# Mutations in a minibinder against a ribonuclease HI family protein

The target was a ribonuclease HI family protein from a Chloroflexota bacterium. Its site comprised an exposed β-strand and neighboring helices bearing both hydrophobic and charged side chains.

Target sequence: MRGVPRHRHLVGHADPAQGRRARAVRELRPHPRRQLTKFLRLRTDGASRGNPGPAAAGIVIEDEEGMKLKAMHRWLGVMTNNEAEYHALIDGLKAVESWKPDTLEVCLDSKLIVEQVNGGYRVKEERLKTLNARAKELLASFPDVKVKHVAREQNKRADYLANQALDEHGKG

Starting 79-residue minibinder: DEERERARRDAARLLAVFGLPYKELIEDIARHPAPPSYSRRRDPHDGREVLRVRMGGFTLSPEQPLTEEELARVREIVA

All structures and outcomes below were predicted by a structural model and, though plausible, remain untested. Each variant was made from, and compared with, the best binder so far, called the working design. Mutations always refer to the binder.

## The first helix

V17I enlarged a valine that only grazed target His31 and Arg33. The variant ranked lower. Ile17 had no lasting contact, and binder Tyr22 and Glu70 lost their respective links to target Ser98 and Arg33, perhaps because the extra bulk disturbed nearby packing.

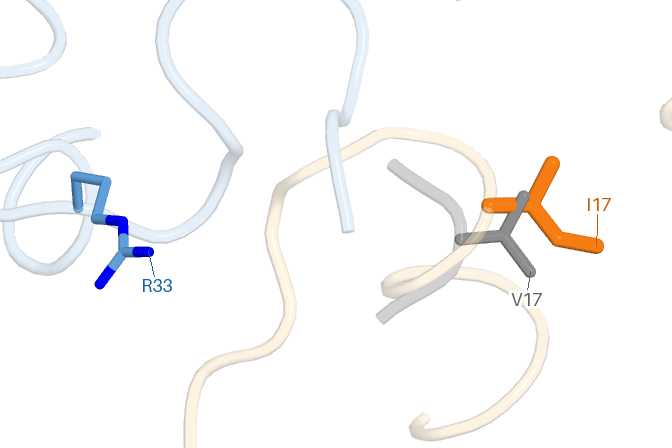
V17I near target Arg33, with the old side chain gray, the new one orange and target residues blue. Here and below, any dashes link polar atoms that lie close in one sampled model; the text follows the consensus of the predictions, so the two can differ.

## The third strand and its surroundings

T59N replaced a threonine that paired backbones with target His73 and rested against it. The calculation strongly disfavored the change, and no reliable binding arrangement emerged. Asparagine suits β-strands less well than β-branched threonine, which may have undermined the pairing.

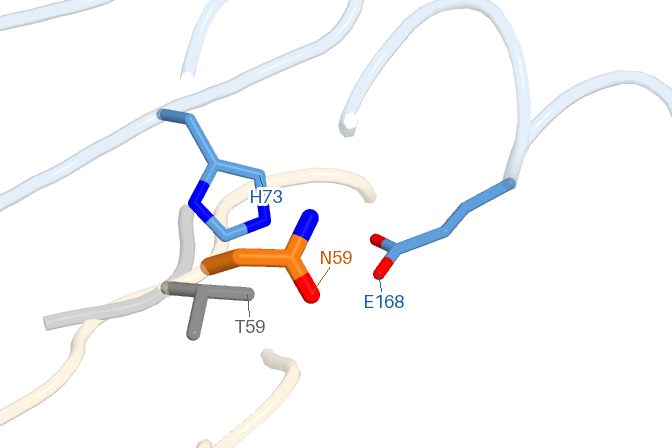
T59N beside target His73 and Glu168.

L60F put an aromatic ring in place of a leucine lying against target Lys70 and Met72. It was predicted to be harmless but offered no gain and was not kept. The binder shifted, Phe60 retained only Met72, and binder Glu63 gained a backbone hydrogen bond with target Leu69, possibly in compensation.

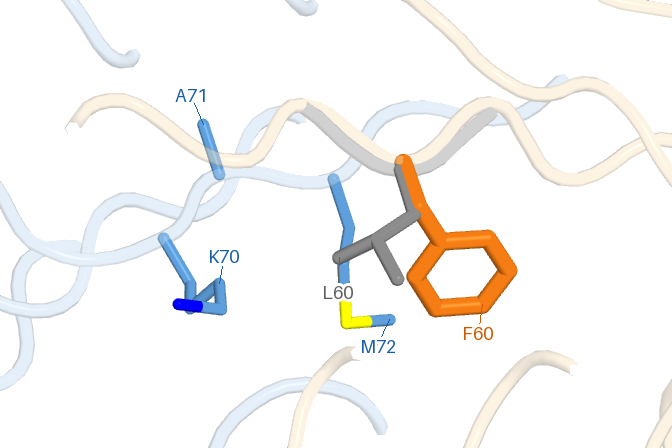
L60F with target Lys70, Ala71 and Met72.

S61K altered a serine that touched target Ala71 and hydrogen-bonded to its backbone. This variant scored far below the working design. The binder docked differently, with Lys61 pairing with target Gln35, suggesting that a long, positive side chain fitted the original site poorly.

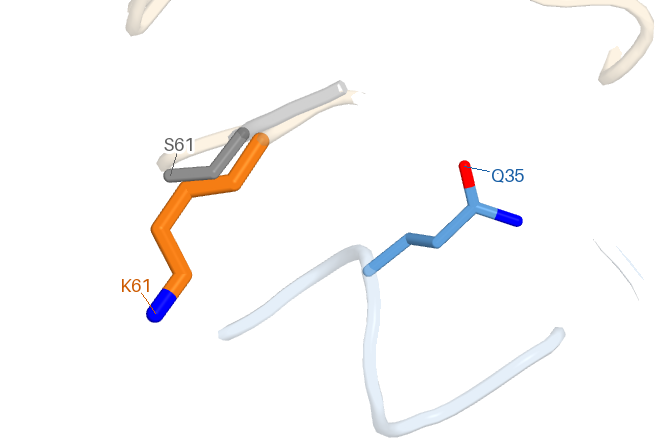
S61K near target Gln35, with the old binder overlaid on the new pose.

L60M+E63W changed the leucine on target Lys70 and Met72, plus a loop glutamate that lay along target Lys68 to Ala71 and formed a salt bridge with Arg157. The pair ranked about level and was set aside. In a shifted complex, Met60 touched Met72, while Trp63 kept the glutamate's neighbors and paired backbones with target Leu69. These contacts may have offset the missing salt bridge.

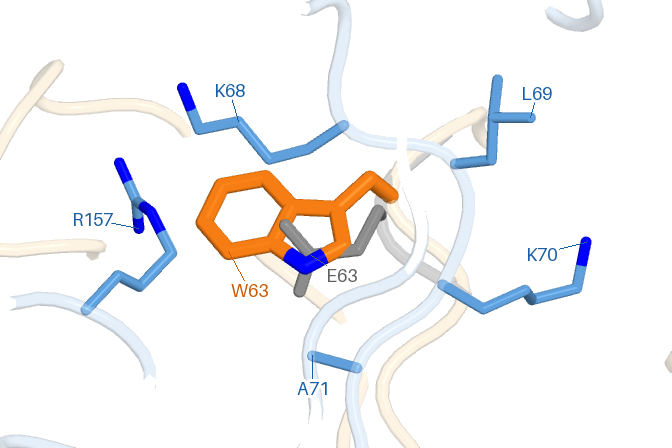
E63W with target Lys68 to Ala71 and Arg157, the old binder overlaid on the new pose.

T59K placed lysine at the threonine paired with target His73. The result was a poorer predicted binder. It sat differently on the target, where Lys59 merely brushed Leu36 and Thr37. As with asparagine, loss of β-branching was a plausible cause.

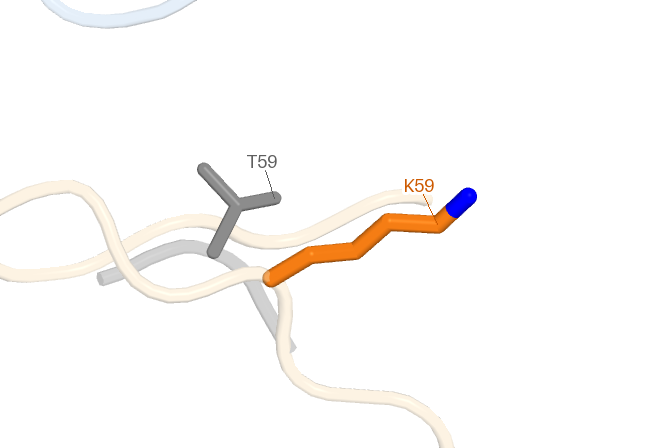
T59K, with the old binder superimposed on the new pose.

L25Y+F58H replaced a second-helix leucine touching target Met72 and Ala95, and a strand phenylalanine touching target Met72, Arg74 and Asp91. The combination was predicted to be very harmful, and the binder could not be placed with confidence. Polar groups probably suited the hydrophobic patch around Met72 badly, although neither mutation was tested alone.

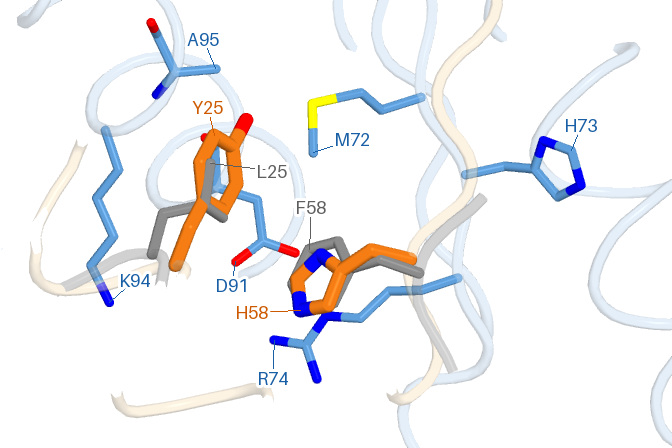
L25Y+F58H laid onto the earlier pose, near target Met72, Arg74, Asp91 and Ala95.

L60I moved the branch point of the leucine contacting target Lys70 and Met72. The calculation showed no clear preference, so leucine stayed. Like phenylalanine and methionine, Ile60 touched Met72, implying that hydrophobic character mattered more here than exact shape.

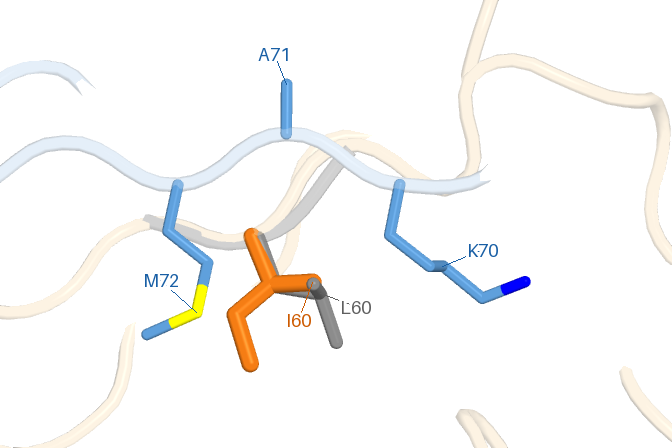
L60I beside target Lys70, Ala71 and Met72.

E63D shortened the glutamate that ran along target Lys68 to Ala71 and reached Arg157. The variant ranked far lower and had no dependable pose. Because the charge was unchanged, the likely deficit was reach or packing surface, both of which tryptophan could supply.

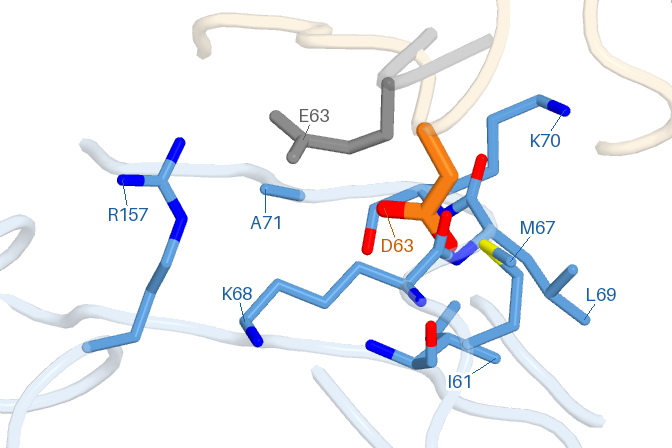
E63D laid onto the earlier pose, with target Met67 to Ala71 and Arg157.

P21R+E63D combined that shortening with replacement of a loop proline in slight contact with target Ser98. It too was strongly disfavored, again without a well-defined complex. E63D could account for this by itself, and the arginine provided no evident rescue.

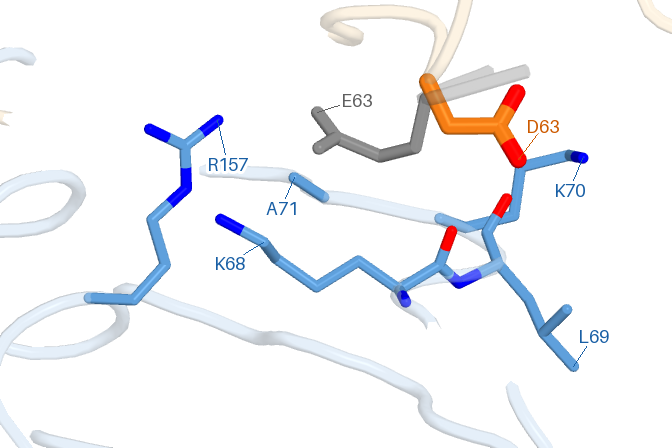
E63D in the double mutant, with target Lys68 to Ala71 and Arg157.

S61I substituted isoleucine for the serine paired with target Ala71. It scored far above the starting binder and became the working design. Ile61 preserved both the backbone bond and the contact with Ala71. Elsewhere, binder Asp28 switched its salt bridge from target Lys94 to Arg74, binder His45 met target Arg157, and binder Tyr22 traded target Glu97 and Ser98 for Ala95. A hydrophobic, β-branched residue probably steadied the strand and covered Ala71 better than serine or lysine.

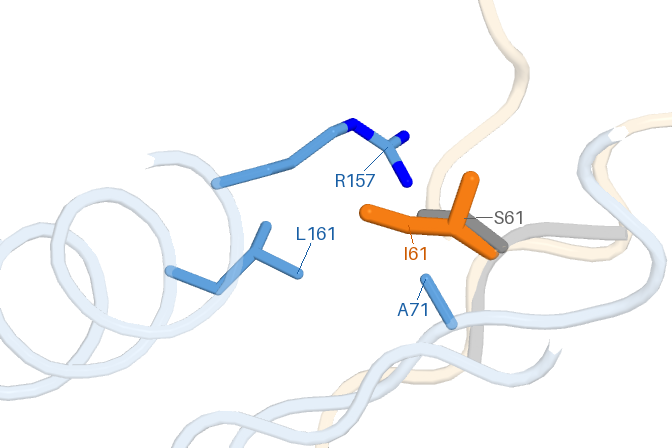
S61I with target Ala71, Arg157 and Leu161.

## Contacts flanking the strand pair

E3A+F18L changed two first-helix residues, a glutamate without a stable target partner and a phenylalanine resting on target Lys70. The pair was predicted to be harmless, though it was not adopted. Ala3 made no lasting contact and Leu18 scarcely reached Lys70, so the ring appeared dispensable.

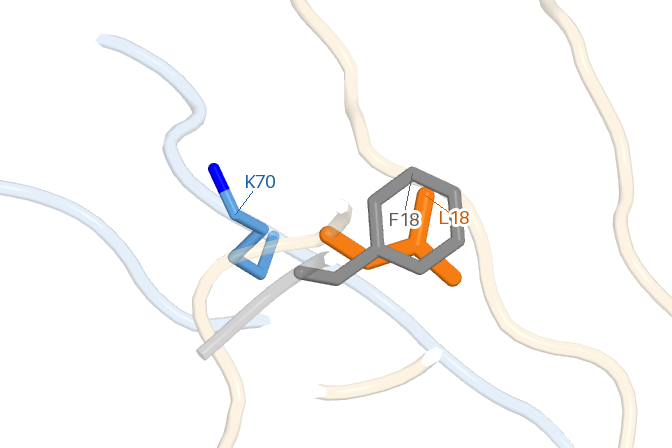
F18L next to target Lys70.

R52S+I61K replaced a second-strand arginine, which hydrogen-bonded to target His73 and formed a salt bridge with Glu168, together with the isoleucine on target Ala71. This was a much poorer predicted binder. Ser52 lost both links, whereas Lys61 stayed paired with Ala71 and also touched target Leu161. The lost bridge, a positive charge near target Arg157, or both could have been responsible.

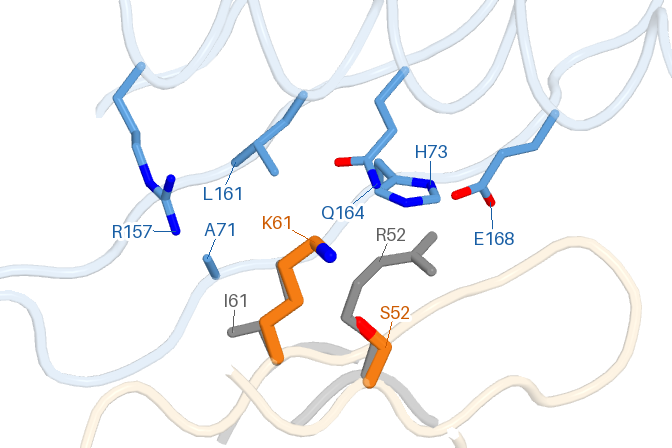
R52S+I61K with target Ala71, His73, Arg157, Leu161 and Glu168.

H45S+Q64R altered two loop residues, a histidine against target Arg157 and Tyr160 and a glutamine that by then only skimmed target Leu69. The ranking hardly moved, and the working design stood. Ser45 kept faint contact with Arg157, and Arg64 sat near the likewise positive target Lys70. Exposure to solvent may have softened both changes.

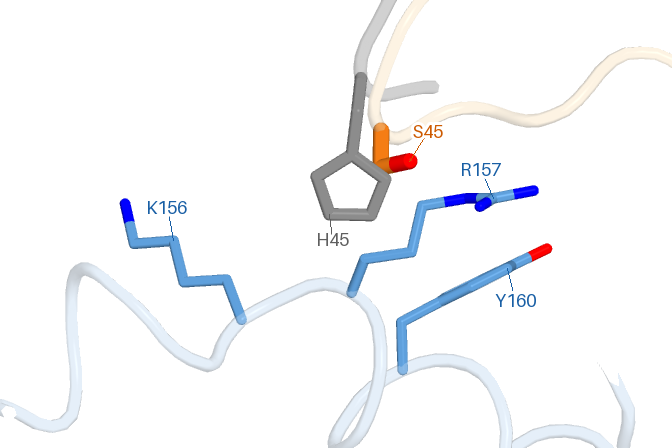
H45S near target Lys156, Arg157 and Tyr160.

## Around the second helix and the start of the third strand

Y22N+R31A replaced a loop tyrosine lying on target Lys94 and Ala95, and a helix arginine with no persistent target contact. The calculation favored the pair, and both were carried forward. Asn22 still touched Lys94 and formed hydrogen bonds with its backbone and with target Glu97, while Ala31 remained unengaged. Binder Leu20 and Leu25 gained contacts with target Lys70 and Ala95, respectively, although salt bridges to Lys94 and Arg74 were lost. A compact hydrogen-bond donor may have suited this target helix, but its effect was not separated from that of R31A.

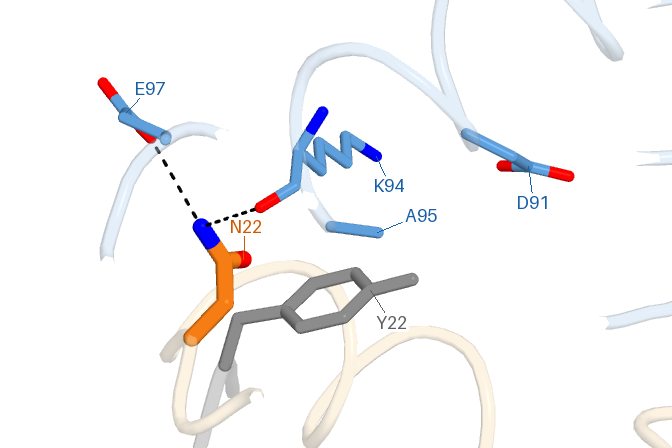
Y22N with target Asp91, Lys94, Ala95 and Glu97.

G57N+T59V changed a loop glycine and the strand threonine, whose backbones paired with target Trp75 and His73, respectively. Together they were predicted to be helpful and joined the working design. Both pairings persisted, Asn57 now leaned on Trp75, and binder Arg54 gained a salt bridge with target Glu168. Valine, unlike asparagine or lysine, preserved β-branching at position 59, though the benefit could have come from either mutation.

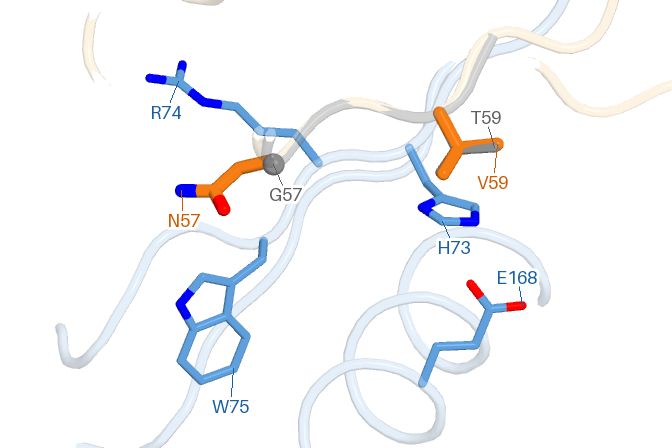
G57N+T59V beside target His73, Arg74, Trp75 and Glu168.

D28E lengthened a second-helix aspartate that bridged to target Lys94 while lying near the similarly charged Asp91. It scored about level with the working design and was not retained. Glu28 instead lay against target Arg74 and formed a salt bridge there, apparently an even exchange.

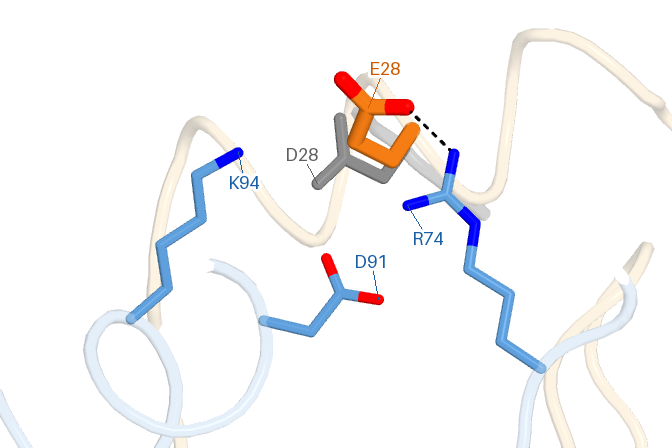
D28E among target Arg74, Asp91 and Lys94.

## The interface as a whole

The best design carried Y22N+R31A+G57N+T59V+S61I. It ranked far higher than the start, and its interface was predicted with confidence.

Final sequence: DEERERARRDAARLLAVFGLPNKELIEDIAAHPAPPSYSRRRDPHDGREVLRVRMGNFVLIPEQPLTEEELARVREIVA

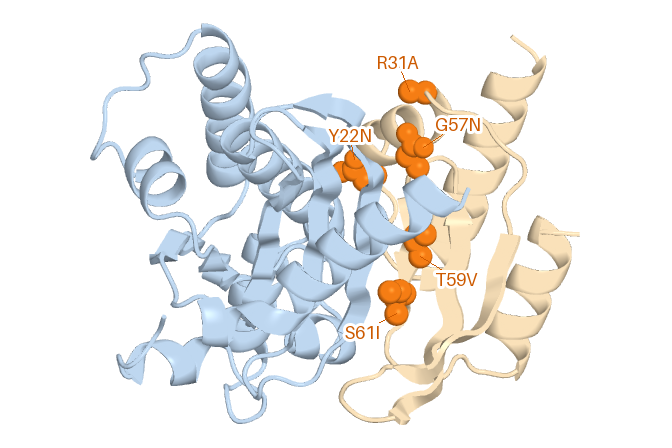
The final complex, with the target pale blue, the binder pale orange and side chains that differ from the start as orange spheres.

The predictions favored a binder strand paired with target Ala71 and His73, with the preceding loop bonded to Trp75. Along it, they preferred a β-branched residue at binder position 59 and isoleucine at 61, and accepted several hydrophobic residues at 60, over target Met72. Binder position 63 appeared to need a side chain long enough to lie along target Lys68 to Ala71 and reach Arg157. Asparagines at binder positions 22 and 57 were favored, each alongside another mutation, and binder Arg52 and Arg54 complemented target Glu168.

The predictions argued against asparagine or lysine at binder position 59, lysine at 61, aspartate at 63 and isoleucine at 17, and against making Leu25 and Phe58 more polar together.